# Side-chain swaps in a minibinder against a Fra a 1.04-like protein

The target is a protein from Andrographis paniculata annotated as major strawberry allergen Fra a 1.04-like. The site lies between its long C-terminal helix and neighbouring loops, and the binder is a 70-residue helical miniprotein.

Target sequence: MGVKNFLHELKLKVSPSRIFKAVTTDADDVLPKVAPGVFKGSKVIEGGSFGPGCVVERAVVGAPNFKFKVDDIDTGKCYIKYTELEGDRIGDKFEKVHHEVVTEPSGDGGCVIKFNSNYIAKGDTVPSDEDIKTHVEKSSAFYAAIAEYLVANPHVCA

Starting binder: GPVRAIFRSVRRLYRRFPDDADVRIFYNAYRFFMGSDGEEDEDASEELREAMNREFNLILRRVEREARRR

Modelled complex:
Amino acid sequence: MGVKNFLHELKLKVSPSRIFKAVTTDADDVLPKVAPGVFKGSKVIEGGSFGPGCVVERAVVGAPNFKFKVDDIDTGKCYIKYTELEGDRIGDKFEKVHHEVVTEPSGDGGCVIKFNSNYIAKGDTVPSDEDIKTHVEKSSAFYAAIAEYLVANPHVCA
Amino acid sequence: GPVRAIFRSVRRLYRRFPDDADVRIFYNAYRFFMGSDGEEDEDASEELREAMNREFNLILRRVEREARRR
């Protein structure tokens, strides 16, 4: 059974609190507005509200829904720990993917998001270099789209 | 495939109008869903391709219209 740890970082031109709110507690309001017609939304489907133990479903047009469980969250520290339950990565290759994410000030008004990801494989499979590259590219694109939306709309998640 | 043809057009749009907010947002949304030269998902991607093409054309028409007024 393979376990693979992987780290990556993103630097964005929005404050830690704004980007953190946009992808966690405010995601149900924000994500449908970032790319209307493509990002369909985000909603808490178990647990009532965005918090420890809840399950979130995110949807995009033309793709399988993505589900994750919030294992821990500290909004004051812009910290979240979550586990992927369903999506492109979960299935024949990987049983679970765990993420620990900290969002910190970058000193120029922006942020640095630090990701600590753990892939739990089915059998002896480990993520390939291409799997990791795809993960980083999608992560980068997702957060950059949201950051650009927040820059253009200063009142959102203020 | 068709993803690669659109990718060059999206990159060109971004290079032409790098300061336009809608262009910047769309460029990154495109990268998330379509990738650079990723595998095509024939069953899931037709609806996505249509949505992305619609958004591309709406944005292009707006930015070109605004450029003519300058």

On the target, the helix presents K138, A141, F142, A144, A145, E148 and Y149. Alongside it runs a largely nonpolar stretch from V34 to F39, then V60 at a strand's end and the loop carrying V61 and G62.

The binder starts with its second helix across this surface: R24, I25, N28 and R31 follow the target helix, while F32 and F33 reach toward target F39. From the binder's third helix, E47 meets target V61 and M52 meets target V38.

All structures and binding effects here come from computation, and none has been measured. Each trial makes one or more swaps in the running best and is compared with it.

## Trial 1: M52Q

With M52Q in the third helix, the modelled interface deteriorates. Methionine lies against target V38, whereas glutamine turns to target V61, and the binder settles in a somewhat different position. A polar amide is probably a poor substitute for a flexible, greasy side chain beside that valine.

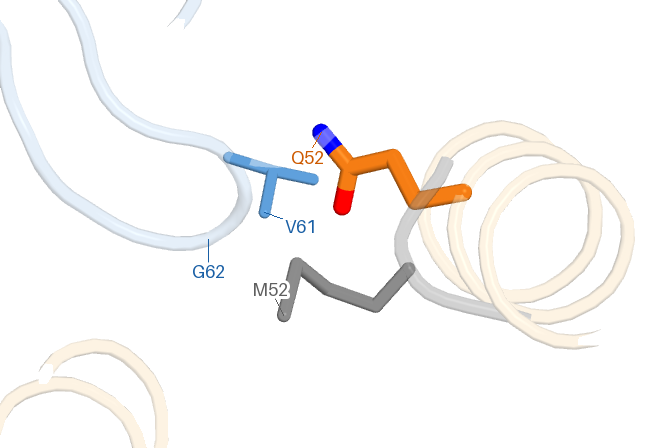
M52Q near target V61 and G62, with the old binder laid onto the new pose, the old side chain gray, the new one orange and target residues blue. In every panel, a dashed line is a polar contact in that particular model; the description keeps to bonds found in a majority of the models.

## Trial 2: F33Y and E47K

F33Y with E47K gives a poorer predicted binder. The phenylalanine nestles among target V38, F39 and V60, but tyrosine only grazes the area, and K47 gives up the contact with target V61. The binder also slides, taking M52 off target V38. A hydroxyl may be unwelcome in this nonpolar patch, though either swap could be responsible.

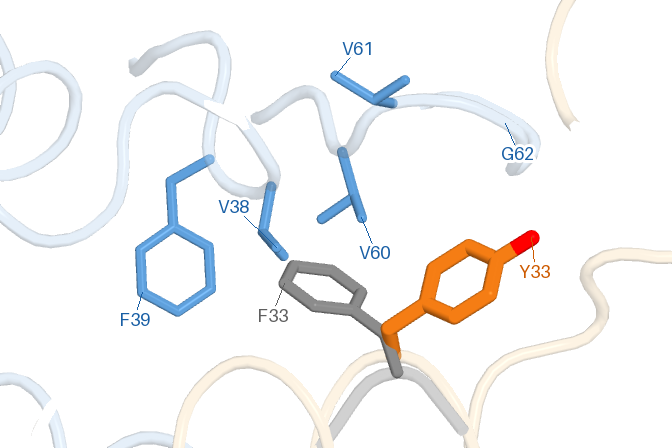
F33Y beside target V38, F39, V60, V61 and G62.

## Trial 3: F32V

Computed binding goes down with F32V. The ring spans target F39, K138 and F142, while valine reaches only A141 and F142. Lost reach may matter here, as may valine's branching close to the backbone, which suits a helix poorly.

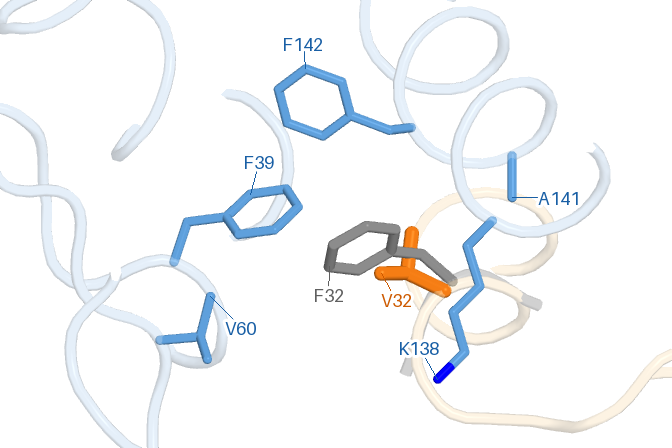
F32V among target F39, V60, K138, A141 and F142.

## Trial 4: R31I, F32I and E55D

The combination of R31I, F32I and E55D ranks far lower. I31 lies against target E137 and A141 but cannot make arginine's hydrogen bond to target S140. I32 keeps target F39 and F142 while losing K138, and D55 merely brushes target G37. Two adjacent β-branched residues could strain the helix, but no single swap can be blamed.

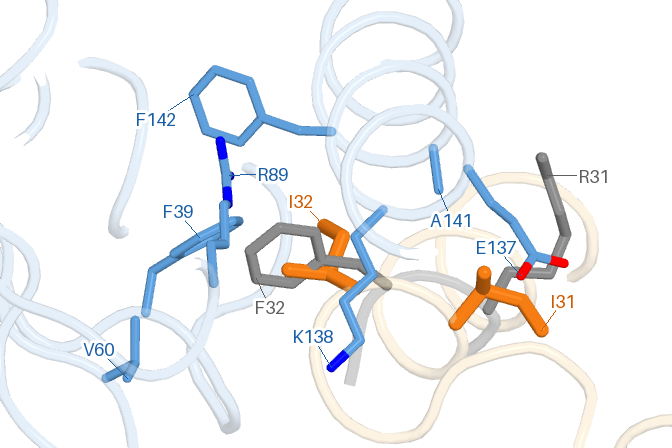
R31I and F32I with target F39, E137, K138, A141 and F142.

## Trial 5: A44N and E47M

Together, A44N and E47M score below the running best. N44, in the binder's loop, gains a contact with target G62, but M47 only skims target V61, which glutamate rests against. Making a side chain greasier evidently does not guarantee closer packing.

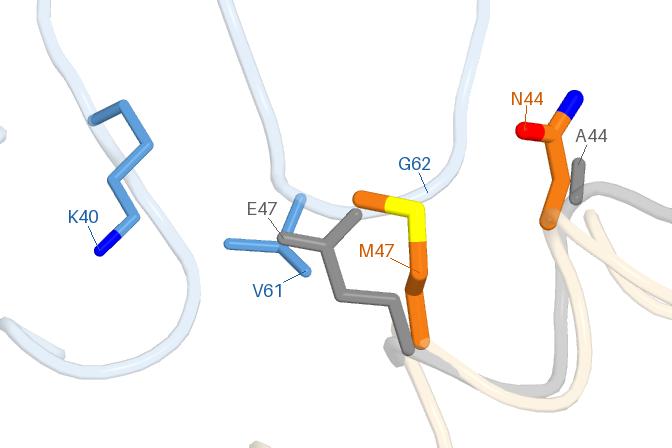
A44N and E47M near target K40, V61 and G62.

## Trial 6: L48I

L48I leaves computed binding about where it was. Isoleucine sits more firmly against target V61 and G62 than leucine does, but binder F33 loses target F39 and binder M52 loses target V38. The gains and losses seem to cancel, and L48 stays.

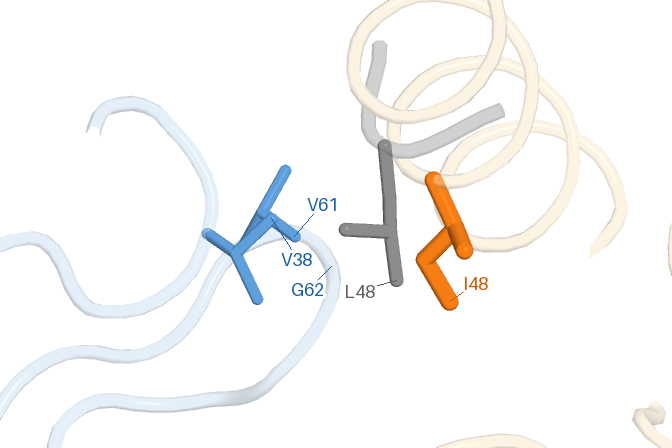
L48I beside target V38, V61 and G62.

## Trial 7: A29R, L48S and E55L

With A29R, L48S and E55L, the design is a far poorer predicted binder. No reliable placement on the target emerges, so there are no new contacts to interpret. A29 faces target A35 and A145, where a long, charged arginine would plausibly be hard to accommodate, but the other swaps may contribute.

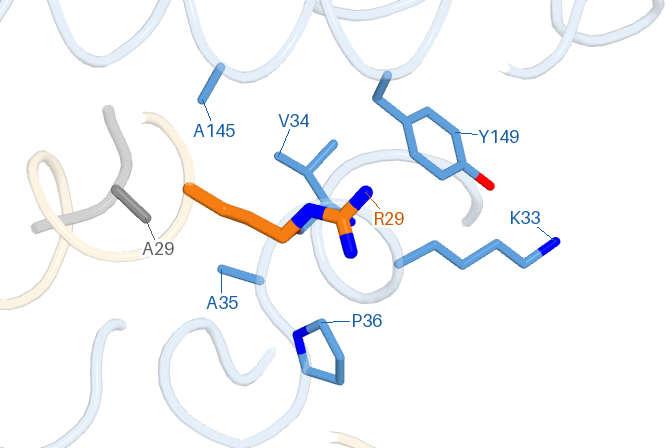
A29R with target V34, A35, P36, A145 and Y149.

## Trial 8: R24Y, R31T and A44N

Computed binding drops sharply with R24Y, R31T and A44N. Y24 still touches target E148 but cannot form arginine's salt bridge, and T31 keeps target A141 without the hydrogen bond to S140. N44 hardly reaches target G62. Removing both arginines is a plausible cause, and new polar contacts from binder S36 and E40 do not rescue the design.

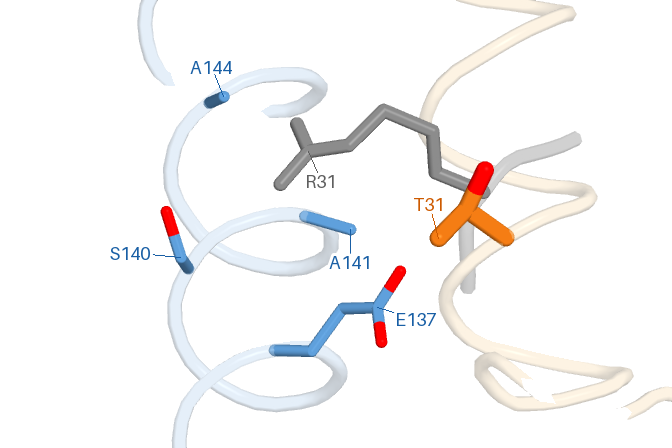
R31T beside target E137, S140, A141 and A144.

## Trial 9: A21E and S45T

A21E with S45T ranks about level with the running best. E21 makes fuller contact with target A152, and T45 hydrogen-bonds to the backbone of target G62, which serine only brushes. These additions lie at the rim, where competition from water may limit their worth. Neither is kept.

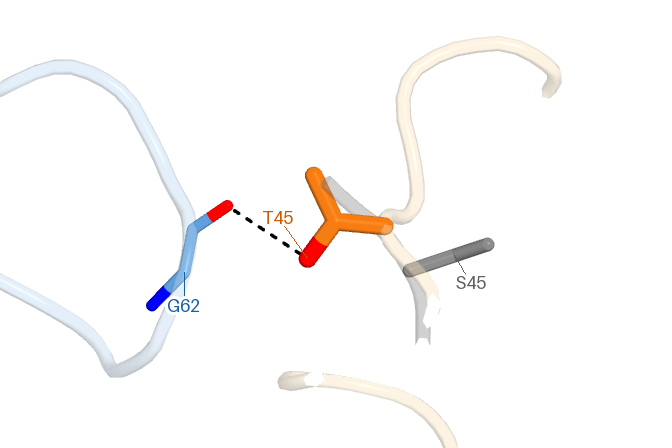
S45T next to target G62.

## Trial 10: A29L

The modelled interface improves with A29L. Alanine scarcely reaches target A35 and A145, while leucine contacts both and adds V34. It appears to fill a nonpolar gap between the target's long helix and the neighbouring stretch, using a side chain that is comfortable in a helix. This design becomes the running best.

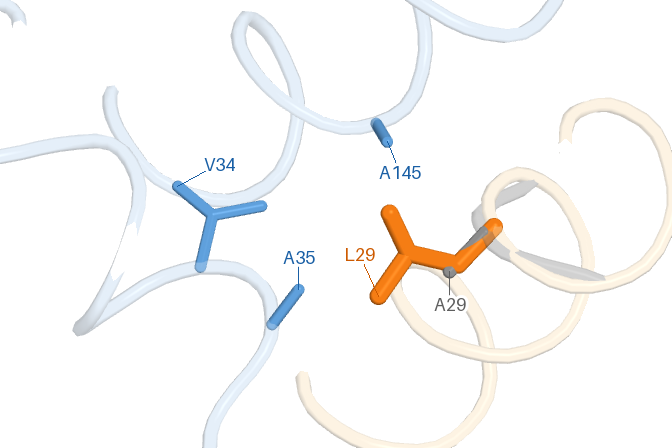
A29L among target V34, A35 and A145.

## Trial 11: N28V

N28V scores far below the running best. Valine touches the same target alanines as asparagine, A144 and A145, so its own contacts do not explain the drop. Nearby, binder L29 trades target V34 for F39, and binder R31 leaves target A141. The branched side chain may disturb how the helix sits.

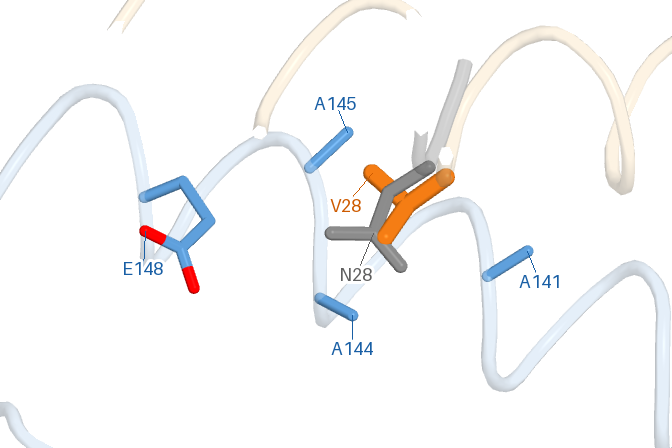
N28V facing target A141, A144, A145 and E148.

## Trial 12: M52G

The modelled interface deteriorates badly with M52G. Glycine has no side chain to cover target V38, and binder L29 again slips off target V34. Glycine may also loosen the third helix. Taken with M52Q, this suggests that the position needs a substantial nonpolar side chain.

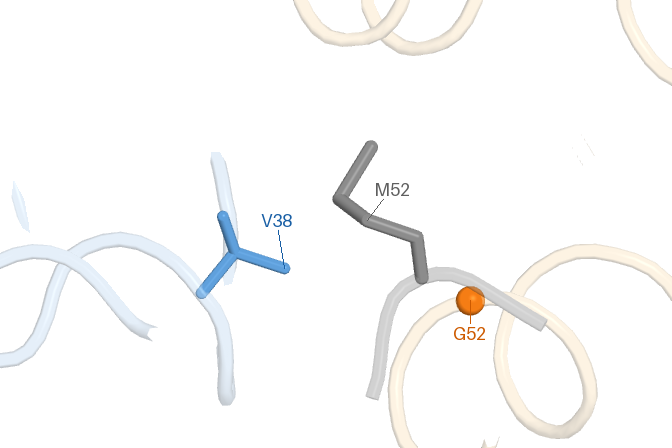
M52G opposite target V38.

## Trial 13: F32A and D41Y

F32A with D41Y makes a better predicted binder. Alanine keeps target A141 and F142 but gives up K138, including a backbone hydrogen bond. Y41 finds no lasting partner, where aspartate faintly touches target K138. The contacts do not explain the gain, and neither swap can claim it alone. Still, with L29 present, position 32 can do without a ring, so size alone may not account for F32V. Both swaps are carried forward.

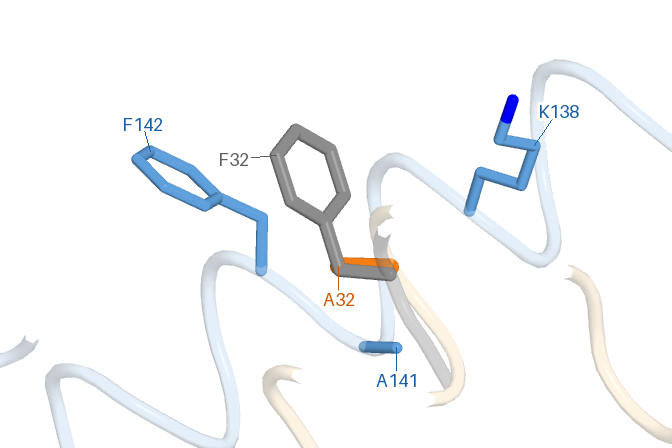
F32A beside target K138, A141 and F142.

## Trial 14: I25L, A32S and L48D

I25L, A32S and L48D together rank much lower. L25 keeps target E148 and Y149 and adds A145, while S32 puts a hydroxyl against nonpolar target A141 and F142. D48 forms a salt bridge with target K40. The binder moves, however, pulling L29 from target V34 and S45 from target G62, which may outweigh the new charge pair.

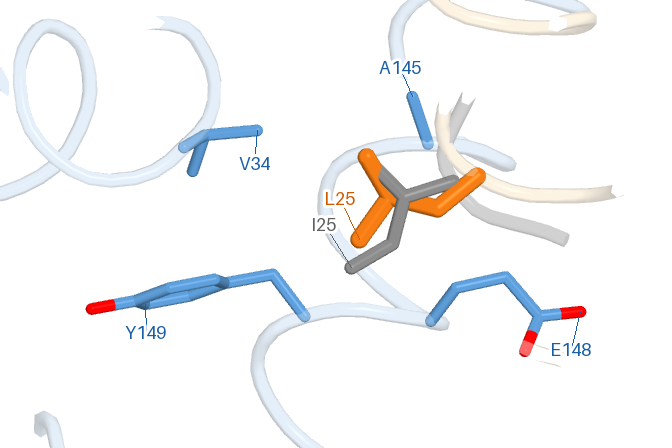
I25L among target V34, A145, E148 and Y149.

## Trial 15: N28K, A32L and F33L

Computed binding falls with N28K, A32L and F33L. K28 adds a salt bridge to target E148, and L32 restores the backbone hydrogen bond to target K138. But L33 retains only target V60, losing V38 and F142, and binder L29 leaves target V34. The lost nonpolar packing seems to count for more than the polar gains.

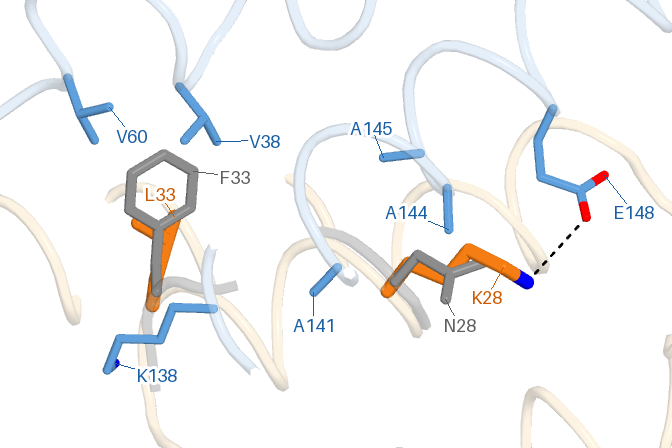
N28K and F33L with target V38, V60, A144, A145 and E148.

## Trial 16: E39K, E55L and L58E

The design carrying E39K, E55L and L58E scores above the running best. L55 rests on target P36, whereas glutamate has no consistent contact. Binder positions 39 and 58 stay clear of the target before and after. Leucine against the proline ring is the visible gain, although the charge changes could act indirectly. E55L is therefore not enough in itself to explain trial 7. All three swaps are kept.

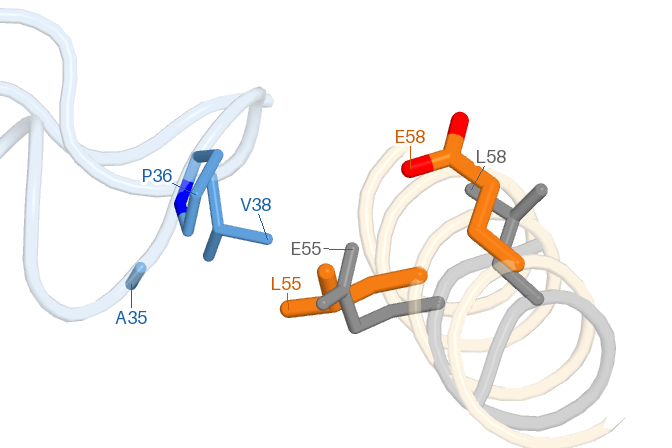
E55L and L58E with target A35, P36 and V38.

## Trial 17: N28D

N28D is a much poorer predicted binder. The binder adopts a different pose, with D28 away from target A144 and A145 and only glancing off V38. Aspartate has nearly asparagine's shape, so charge is the likely problem: in the original pose it would sit against nonpolar alanines and near target E148.

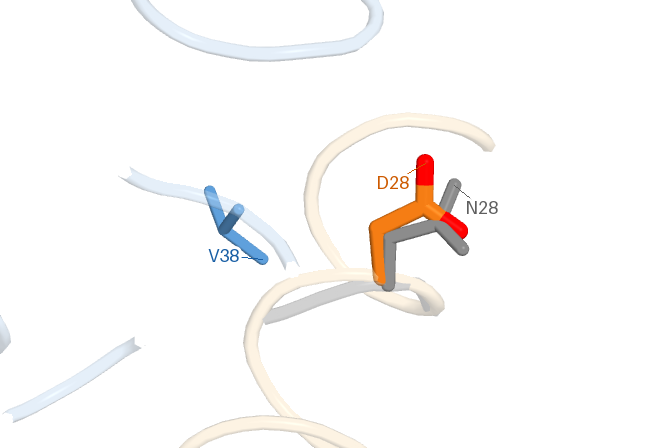
N28D near target V38, with the old binder laid onto the new pose.

## Trial 18: L29Y and L55Y

With L29Y and L55Y, the design ranks lower. Y29 reaches target V38 and F39 but abandons V34, and binder R31 comes off target A141. Y55 keeps target P36, adds A35 and hydrogen-bonds to the backbone of V34. Despite the wider contact, the rings may be too bulky for a close fit. Both leucines stay.

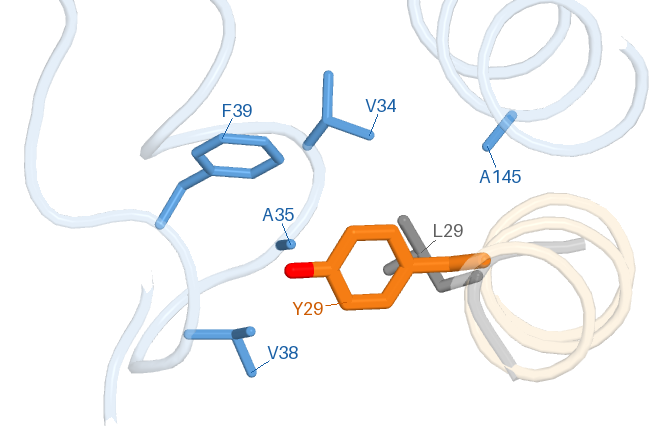
L29Y among target V34, A35, V38, F39 and A145.

## Trial 19: I25H, E40N and S45L

Computed binding goes down steeply with I25H, E40N and S45L. H25 hydrogen-bonds to the backbone at target V34 and A145 but loses isoleucine's packing against E148 and Y149. N40 gives up salt bridges to target R89 and K138, though it also escapes the like charge of D88. L45 still touches target G62 but lacks serine's hydrogen bond. Any of these losses could contribute.

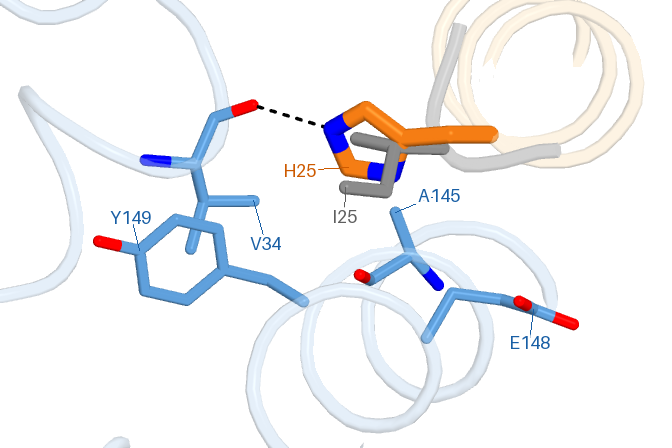
I25H among target V34, A145, E148 and Y149.

## The final design

The overall best is the design from trial 16, carrying A29L, F32A, E39K, D41Y, E55L and L58E. It ranks far above the start, and its interface is predicted with confidence.

Final binder: GPVRAIFRSVRRLYRRFPDDADVRIFYNLYRAFMGSDGKEYEDASEELREAMNRLFNEILRRVEREARRR

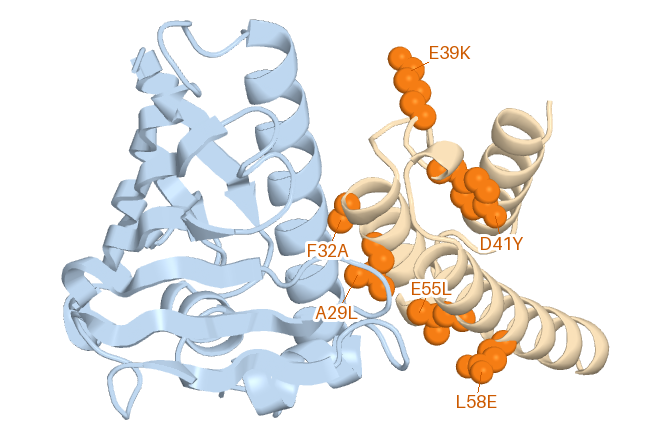
The final complex, with the target pale blue, the binder pale orange and side chains that differ from the start as orange spheres.

## What this target wants

The predictions favor a nonpolar centre built on the binder's second helix. Leucine at 29, against target V34, A35 and A145, is the only gain traced to a single swap. Around it, the best design has I25 against target V34 and Y149, F33 against target V38 and V60, and a small A32 facing target A141 and F142. Its third helix covers target V38 with M52 and target P36 with L55. Single swaps strongly support methionine at 52 and neutral asparagine at 28, opposite target A144 and A145.

At the edges, the predictions favor keeping binder R24 paired with target E148, R31 over target A141, E40 near target R89 and K138, and S45 and E47 at the target's V61–G62 loop. That evidence is weaker, because those residues are only ever changed alongside others.

The swaps to avoid are aspartate or valine at 28, glutamine or glycine at 52, valine at 32, and probably arginine or tyrosine at 29. Designs in which position 29 loses target V34 consistently rank lower, and an extra salt bridge or hydrogen bond does not make up for disturbed central packing in these models.